The target is the PH domain of human Sesquipedalian-1.

Target sequence: PVDNAGFLYKKGGRHAAYHRRWFVLRGNMLFYFEDAASREPVGVIILEGCTVELVEAAEEFAFAVRFAGTRARTYVLAAESQDAMEGWVKALSRASF

Starting antibody Fv, numbered sequentially along each chain: VH: QVQLQESGPGLVKPSETLSLTCTVSGFFDDDAIWHWVRQAPGKGLEWLGVIDVDGDADYNTPFTSRLTISVDTSKNQFSLKLSSVTAADTAVYYCARGEDGVIEHWGQGTLVTVSS VL: EIVLTQSPDFQSVTPKEKVTITCRASQSVRKHLHWYQQKPDQSPKLLIKHTSELHSGIPSRFSGSGSGTDFTLTINSLEAEDAATYYCQQDFMWPLTFGQGTKLEIK

In silico complex, binder last:
């Protein structure tokens, strides 16, 4: 069963612009696809040990998924609405343990 | 301050590879994004792609099969190779630096003409 | 891809007058809209970032406004040196795109 699903804007690495991706959360695995009909994910983020933080107000509905360590990574995501952002932040925070 | 200078051949034959280098004076900041943008004579600006200091690149869709952007941090350089060129690739090519997609520093541009 | 459409394509203007240039995006770019000035045979120069933030060193006669899909660049008292082509650019969604340009000439 799917714990959450929907479109989010995701930055690719340090690149400047967002890509719109279809995200699916199952357990501690966050999959993202080019669109909702895609059969193969573009990637997967394993959420164990992450922190979820809101990003500055200049980035509407934006939040970050952060990993510490020698290969630290930050994923910047933006939702399409405040309600969607809040739902995603809650779901991802619960999945991080 | 950061200064950027494009270099490379000004004339390239059709079907061959266009190759340009951008030399960056000053610090190769870890947070910077390095762009290639071109402008055909009398036309508007066209974004080609970007690269960061780790070598992660992203290309505009029409160019994904022909364009390679690379970086050599030891030389403070990043480069562009565009294969299989046609007359439609004739343009002034700019290298540039920015953060978060805002393009703050531009090179002076170099004209590349594709002609037999 | 997000198409940016500028208006007008060309405008002949008198010094000291107020000039407005518009940029319309095919879908929302939120506040991720930037403006550049390009004089003949020169590189583009950043004027305004994030819709309304004046870049360092740019005269205060330049201003920007808007959000979402509709944006405006304003020059409140045109100077002769402002004759140039102006471009809007978005970086909200990949790929980055520019408007087609607006050329200003001095009467």
């Amino acid at each position: 069963p799917v714990d959450n699903a929907g479109f989010l804007y995701k930055k690719g690495g340090r690149h400047a612009a967002y890509h719109r991706r279809w995200f699916v959360l199952r357990g501690n695995m966050l999959f993202y696809f080019e669109d909702a009909a895609s059969r193969e994910p573009v990637g997967v983020i394993i959420l164990e040990g992450c922190t979820v933080e809101l990003v500055e107000a200049a980035e509407e509905f934006a939040f970050a998924v952060r990993f510490a360590g020698t290969r630290a990574r930050t994923y910047v995501l933006a939702a399409e609405s405040q309600d969607a952002m809040e739902g995603w932040v809650k779901a991802l925070s619960r999945a991080s343990f | 301050q950061v200064q950027l200078q494009e270099s490379g051949p000004g004339l390239v034959k059709p079907s061959e590879t266009l190759s340009l280098t951008c030399t960056v004076s000053g610090f190769f900041d870890d947070d910077a994004i390095w762009h290639w943008v071109r402008q055909a004579p009398g036309k508007g600006l066209e974004w080609l792609g970007v690269i960061d200091v780790d070598g992660d690149a992203d290309y505009n869709t029409p160019f994904t099969s022909r364009l390679t952007i690379s970086v050599d941090t030891s030389k403070n350089q990043f480069s562009l190779k565009l294969s299989s060129v046609t007359a439609a690739d004739t343009a002034v090519y700019y290298c540039a630096r920015g953060e978060d997609g805002v393009i703050e520093h531009w090179g002076q541009g170099t004209l590349v003409t594709v002609s037999s | 891809e997000i198409v940016l459409t500028q208006s007008p394509d060309f405008q002949s203007v008198t010094p000291k007058e107020k000039v407005t240039i518009t940029c319309r995006a095919s879908q929302s770019v939120r506040k991720h809209l930037h403006w550049y000035q390009q004089k003949p045979d020169q590189s583009p120069k950043l004027l305004i970032k994030h819709t309304s933030e004046l870049h360092s060193g740019i005269p205060s006669r330049f201003s920007g406004s808007g959000s979402g899909t509709d944006f405006t660049l304003t020059i409140n008292s045109l100077e002769a040196e402002d004759a140039a082509t102006y471009y809007c650019q978005q970086d909200f969604m990949w790929p980055l795109t520019f408007g087609q340009g607006t050329k200003l000439e001095i009467k």

Every structure and outcome here is a computer prediction, with nothing measured in the lab.

## Variant 1: CDR-H3 and CDR-L3

Heavy-chain Asp100 forms a salt bridge with target Lys11. Light-chain Trp94 pairs backbones with target Tyr18 and rests against His19, while light-chain Leu96 grazes target Ala16 and Ala17. Is predicted binding impaired by changing Asp100 to Ile, Trp94 to Gln and Leu96 to Phe?

Result: Yes, severely. The antibody cannot be placed reliably, so contacts cannot explain the loss. The starting design stays.

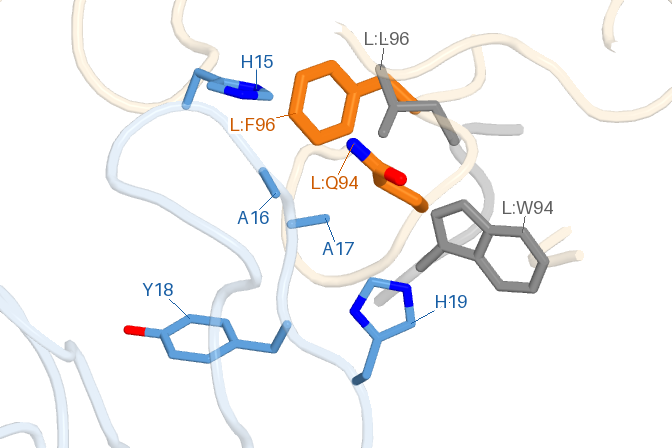
Light-chain Trp94 to Gln and Leu96 to Phe beside target His15 through His19, with old side chains gray, new ones orange and target residues blue. These views use one predicted model apiece and draw its polar contacts as dashes; the text follows the consensus of the predictions, so the two can differ.

## Variant 2: Two tryptophans

Heavy-chain Asp52 brushes target Arg14, and heavy-chain Gly101 brushes target Ala16. Weaker or stronger: the binder with Asp52 to Trp and Gly101 to Trp?

Result: Predicted to be far weaker. No dependable arrangement emerges. One or both large rings may crowd the target loop, though no contacts confirm this.

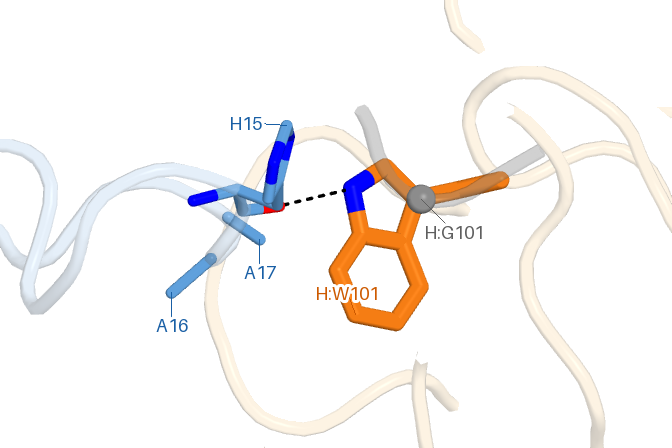
Heavy-chain Gly101 to Trp near target His15, Ala16 and Ala17.

## Variant 3: Arginine in CDR-L1

Light-chain His32 hydrogen-bonds to target Glu59. Should we expect His32 to Arg to keep, gain or lose binding?

Result: Likely to gain binding, making this the best design so far. Arg32 forms a salt bridge with Glu59. Arginine is more reliably positive than histidine, and that attraction apparently outweighs its closeness to the target's positive Lys11.

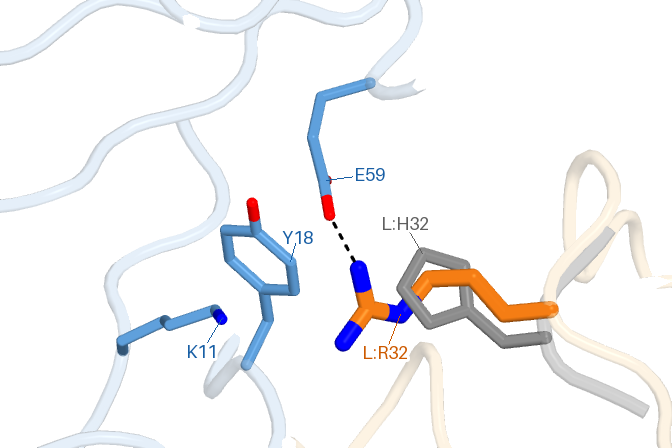
Light-chain His32 to Arg with target Lys11, Tyr18 and Glu59.

## Variant 4: Tyrosine in CDR-H2

Heavy-chain Asp54 makes a salt bridge with target Arg14. Does the antibody bind better with Asp54 to Tyr?

Result: No, predicted binding is worse. The ring lies against Arg14 but cannot balance its charge. Heavy-chain Asp31 picks up a salt bridge to that arginine, which seems too little compensation, so Asp54 stays.

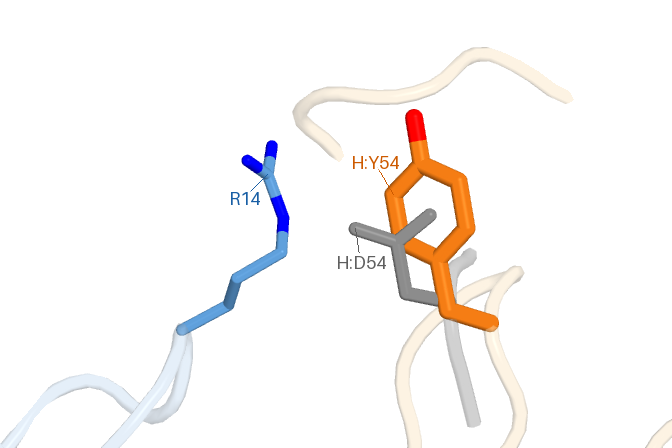
Heavy-chain Asp54 to Tyr beside target Arg14.

## Variant 5: Three aspartates

Heavy-chain Asp31, heavy-chain Asp52 and light-chain Asp91 only skim target His15, Arg14 and Ala17, respectively. What would you anticipate from Asp31 to His, Asp52 to Gln and Asp91 to Trp?

Result: Essentially no change in predicted binding, and the edits are dropped. His31 finds no steady partner, Gln52 leans on target Arg14, and Trp91 meets target His15 and Ala17. Losses elsewhere, including the salt bridge from heavy-chain Asp100 to target Lys11, may cancel the added packing.

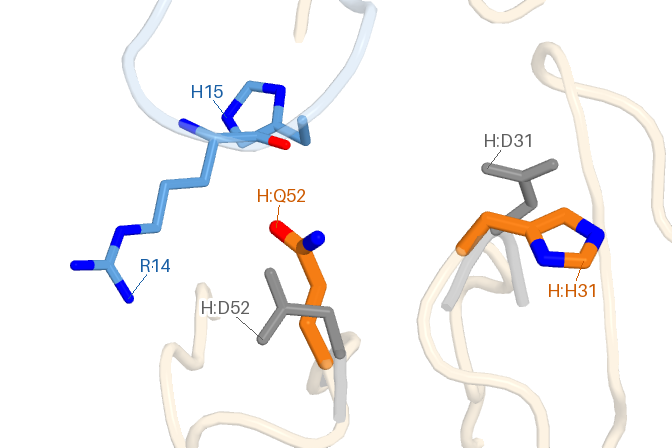
Heavy-chain Asp52 to Gln and Asp31 to His near target Arg14 and His15, with the old binder laid onto the new pose.

## Variant 6: Histidine, arginine and asparagine

Heavy-chain Ile33 rests on target His15, and heavy-chain Asp100 pairs with target Lys11 near Glu59. Light-chain Trp94 contacts target Tyr18 and His19. With Ile33 to His, Asp100 to Arg and Trp94 to Asn, would the complex be more or less stable?

Result: Less stable, as modelled. His33 hydrogen-bonds to the backbone of target Arg14, and Asn94 to target His19 and the Ala17 backbone, but Arg100 loses the salt bridge. The charge reversal is a plausible cause, though no edit is isolated.

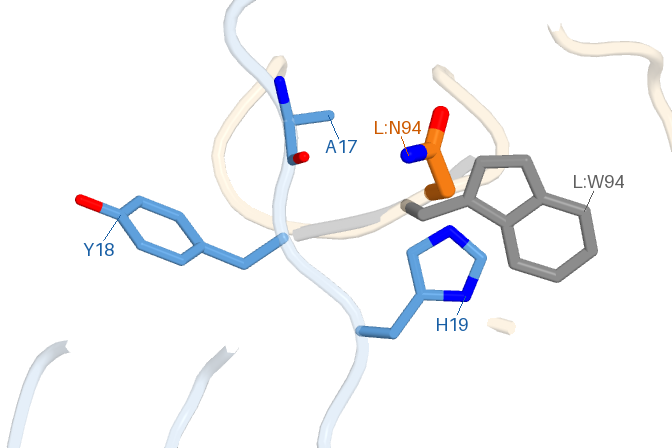
Light-chain Trp94 to Asn with target Ala17, Tyr18 and His19.

## Variant 7: Glutamate and phenylalanine

Heavy-chain Gly98 has no lasting target contact. Light-chain Trp94 still pairs backbones with target Tyr18 and lies against His19. Is binding impaired by Gly98 to Glu and Trp94 to Phe?

Result: Not at all; predicted binding is enhanced, and both edits carry forward. Glu98 hydrogen-bonds to target His15. Phe94 keeps the old contacts and also settles against target His15 and Ala17. Together they probably enclose His15 better, even as heavy-chain Asp100 loses its salt bridge to target Lys11.

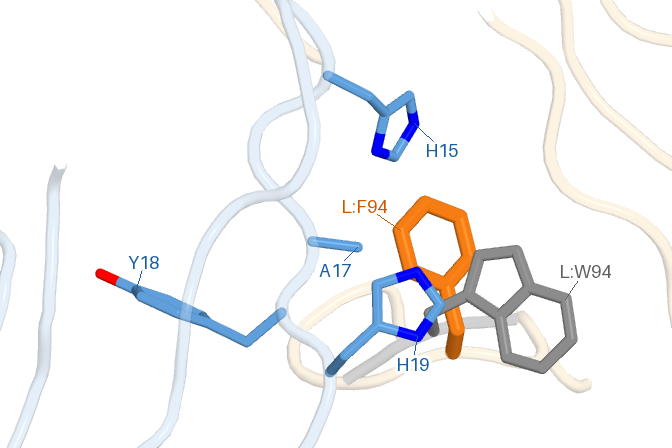
Light-chain Trp94 to Phe with target His15, Ala17, Tyr18 and His19.

## Variant 8: Valine in CDR-H1

Heavy-chain Ile33 sits against target Arg14 and His15. Weaker or stronger: the binder with Ile33 to Val?

Result: Neither, by prediction, so Ile33 stays. Valine, similarly branched but one carbon smaller, reaches the same residues, suggesting that the extra carbon adds little.

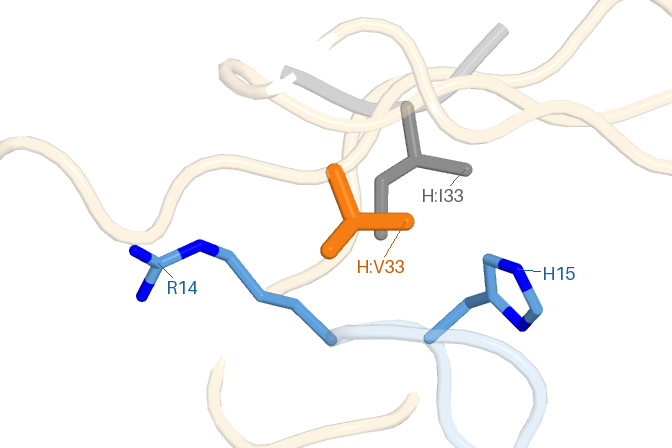
Heavy-chain Ile33 to Val beside target Arg14 and His15.

## Variant 9: A longer acid

Heavy-chain Asp52 now touches target Arg14 and hydrogen-bonds to its backbone. Is Asp52 to Glu expected to keep, gain or lose binding?

Result: Likely to keep it, and Asp52 remains. Glu52 also reaches target Gly13 and the His15 backbone. However, heavy-chain Asp54 and light-chain Arg32 lose their salt bridges to target Arg14 and Glu59, which may offset the longer reach.

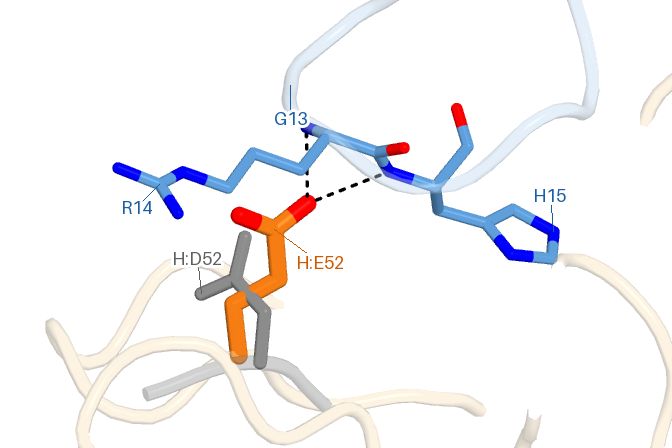
Heavy-chain Asp52 to Glu with target Gly13, Arg14 and His15.

## Variant 10: Valine and tryptophan

Heavy-chain Ile33 touches target Arg14 and His15, while light-chain Phe94 contacts target His15, Ala17, Tyr18 and His19. Does the antibody bind better with Ile33 to Val and Phe94 to Trp?

Result: No, it is predicted to bind worse. Neither position packs against target His15 any longer, and Trp94 also gives up target Ala17. Since valine alone was neutral, tryptophan is the likely cause, perhaps because its double ring fits this loop poorly.

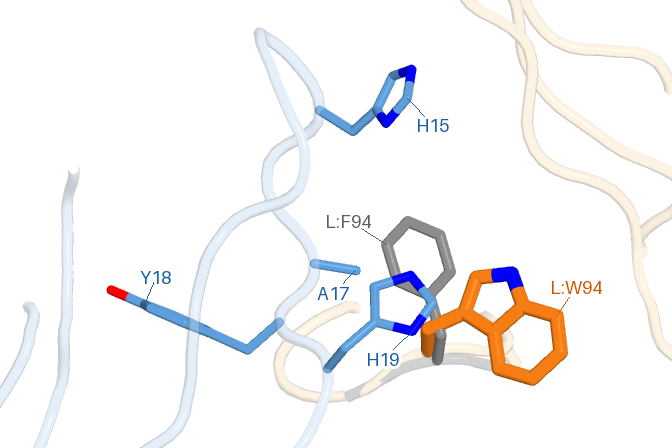
Light-chain Phe94 to Trp with target His15, Ala17, Tyr18 and His19.

## Variant 11: Two amides and a leucine

Heavy-chain Asp31 grazes target Arg14, light-chain Asp91 skims target His15 through Ala17, and light-chain Met93 rests on target Tyr9. What would you anticipate from Asp31 to Asn, Asp91 to Asn and Met93 to Leu?

Result: An improvement in predicted binding, and all three join the best design so far. Asn31 hydrogen-bonds to target Arg14, Leu93 spans target Tyr9 and Tyr18, and Asn91 remains peripheral. Heavy-chain Glu98 also gains a hydrogen bond to the backbone of target Ala16. Both polar bonding and nonpolar packing may contribute, but the credit cannot be divided.

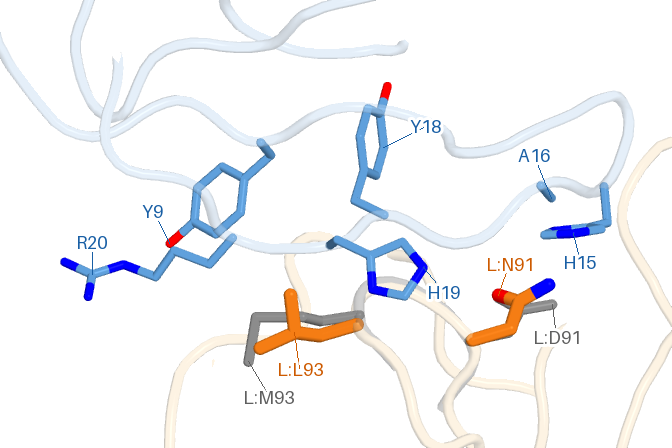
Light-chain Met93 to Leu and Asp91 to Asn near target Tyr9, His15, Ala16 and Tyr18.

## Variant 12: Leucine in CDR-H2

Heavy-chain Asp56 lightly touches target Gly12, Gly13 and His15. With Asp56 to Leu, would the complex be more or less stable?

Result: Predicted to be less stable. Leu56 lies against target Gly13, and the contacts do not explain the decline. An acid may simply suit the surroundings of target Lys11 and Arg14 better.

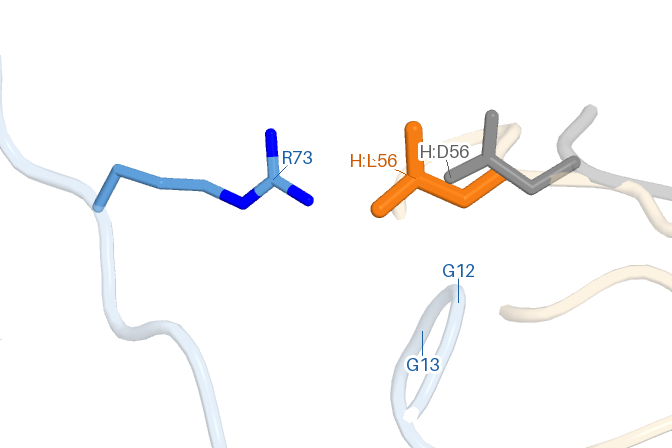
Heavy-chain Asp56 to Leu near target Gly12, Gly13 and Arg73.

## Variant 13: Around the histidines

Heavy-chain Asp58 hydrogen-bonds to target His15 and His19. Light-chain Phe94 touches both, along with target Ala17 and Tyr18. Is binding impaired by Asp58 to Glu and Phe94 to Tyr?

Result: No, predicted binding is preserved, though neither edit is kept. Glu58 loses the hydrogen bond to target His15 while Tyr94 gains one, plausibly an even trade.

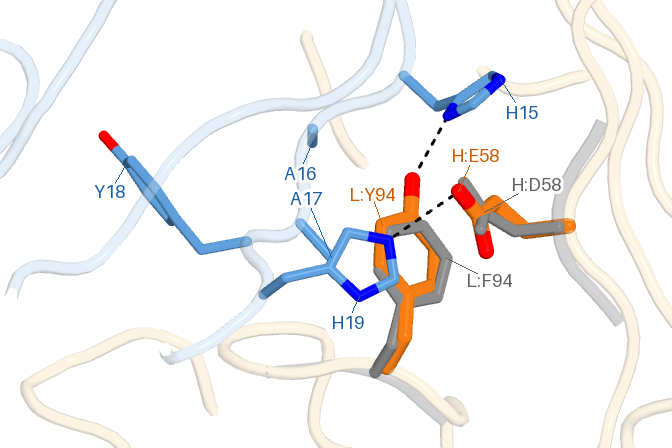
Light-chain Phe94 to Tyr and heavy-chain Asp58 to Glu beside target His15 through His19.

## Variant 14: From ring to amide

Light-chain Phe94 lies against target His15, Ala17, Tyr18 and His19, pairing backbones with Tyr18. Weaker or stronger: the binder with Phe94 to Asn?

Result: Slightly stronger in the prediction, so Asn94 is kept. It retains the backbone pairing and adds hydrogen bonds to target His19 and the backbone of Ala17 and Tyr18. These seem to just outweigh the lost ring packing. This also hints that variant 6 suffered from its heavy-chain edits.

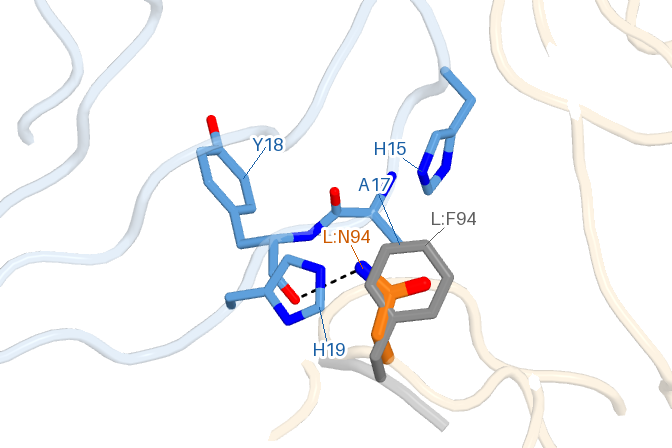
Light-chain Phe94 to Asn with target His15, Ala17, Tyr18 and His19.

## Variant 15: Histidine in CDR-H2

Heavy-chain Asp58 touches and hydrogen-bonds to target His15 and His19. Should Asp58 to His keep, gain or lose binding?

Result: It is expected to keep it, and Asp58 stays. His58 touches both histidines and target Gly12, but hydrogen-bonds only to His19. Light-chain Asn94 takes over the bond to target His15, which may compensate.

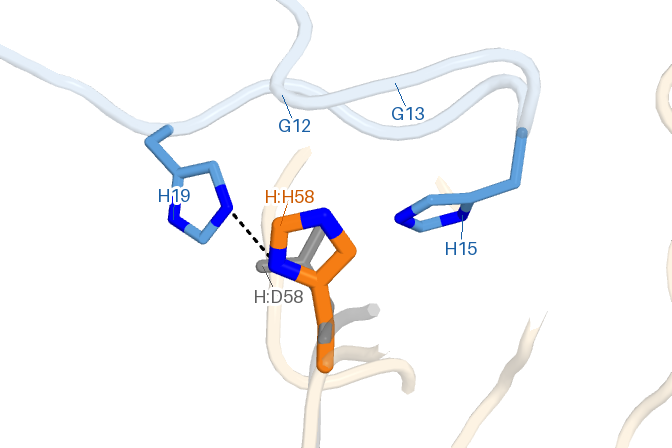
Heavy-chain Asp58 to His with target Gly12, Gly13, His15 and His19.

## Variant 16: Three neighbors of target His15

Heavy-chain Ile33, Val50 and Glu98 all press against target His15. Ile33 also meets target Arg14, and Glu98 hydrogen-bonds to the backbone of target Ala16. What would you anticipate from Ile33 to Lys, Val50 to Gln and Glu98 to Trp?

Result: A large decline in predicted binding. Of the three, only Trp98 still rests on His15, and heavy-chain Asn31 and Asp52 lose their hydrogen bonds to target Arg14. Longer or bulkier side chains probably disturb the loop's seating, and lysine may repel the arginine.

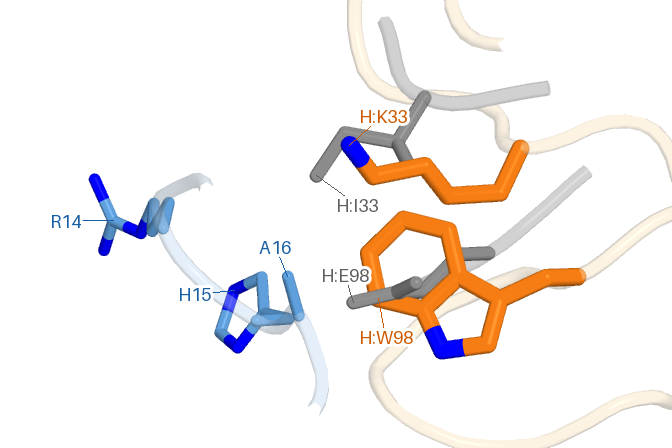
Heavy-chain Glu98 to Trp and Ile33 to Lys near target Arg14, His15 and Ala16.

## Variant 17: Leucine and tryptophan

Heavy-chain Glu98 contacts target His15 and the Ala16 backbone, while light-chain Asn94 hydrogen-bonds along target Ala17 through His19. Does the antibody bind better with Glu98 to Leu and Asn94 to Trp?

Result: No, predicted binding is far worse. Leu98 hardly reaches the target, and Trp94 keeps only the backbone pairing with target Tyr18 and packing against His19. Heavy-chain Asn31 and Asp52 again lose hydrogen bonds to target Arg14. Removing polar partners from both chains probably loosens the whole loop.

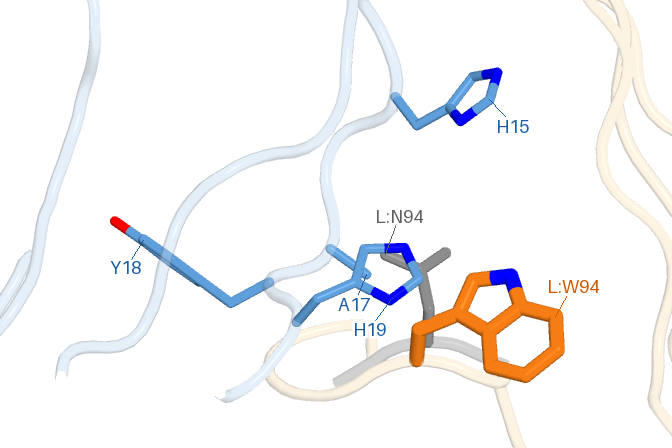
Light-chain Asn94 to Trp with target His15, Ala17, Tyr18 and His19.

## What this target wants

The best design overall is variant 14, predicted to bind far better than the start. It carries heavy-chain Asp31 to Asn and Gly98 to Glu, plus light-chain His32 to Arg, Asp91 to Asn, Met93 to Leu and Trp94 to Asn.

Final sequence: VH: QVQLQESGPGLVKPSETLSLTCTVSGFFDDNAIWHWVRQAPGKGLEWLGVIDVDGDADYNTPFTSRLTISVDTSKNQFSLKLSSVTAADTAVYYCAREEDGVIEHWGQGTLVTVSS VL: EIVLTQSPDFQSVTPKEKVTITCRASQSVRKRLHWYQQKPDQSPKLLIKHTSELHSGIPSRFSGSGSGTDFTLTINSLEAEDAATYYCQQNFLNPLTFGQGTKLEIK

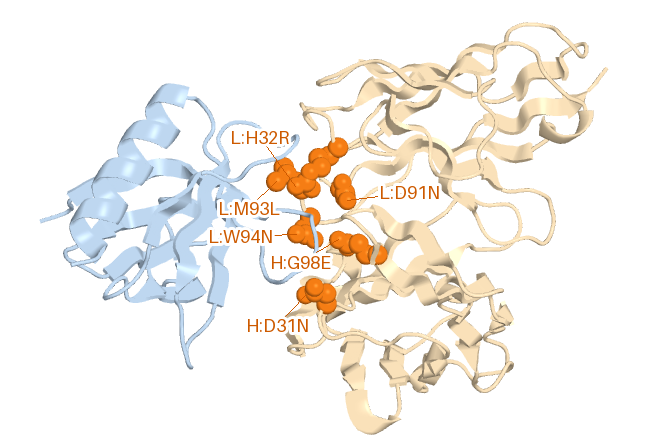
The final complex, with the target pale blue, the binder pale orange and side chains that differ from the start as orange spheres.

The predictions favor a largely polar cradle for target Arg14 through His19. Around Arg14, that means an acid at heavy-chain 54 and hydrogen-bonding side chains at heavy-chain 31 and 52. Around His15, they favor compact nonpolar residues at heavy-chain 33 and 50, with glutamate at 98. Target His19 takes a hydrogen bond from heavy-chain 58, where aspartate and histidine fare alike.

On the light chain, the predictions favor arginine at 32, joining Arg30 opposite target Glu59, and nonpolar residues at 92 and 93 against target Tyr9 and Tyr18. Light-chain 92 and 94 pair backbones with Tyr18, and asparagine at 94 narrowly leads phenylalanine.

They argue against tryptophan at light-chain 94 and against swapping the acids at heavy-chain 54 and 56 for large hydrophobic residues. Tryptophan at heavy-chain 52, 98 or 101 and positive charge at heavy-chain 33 or 100 also look risky, though each was tried only alongside other edits.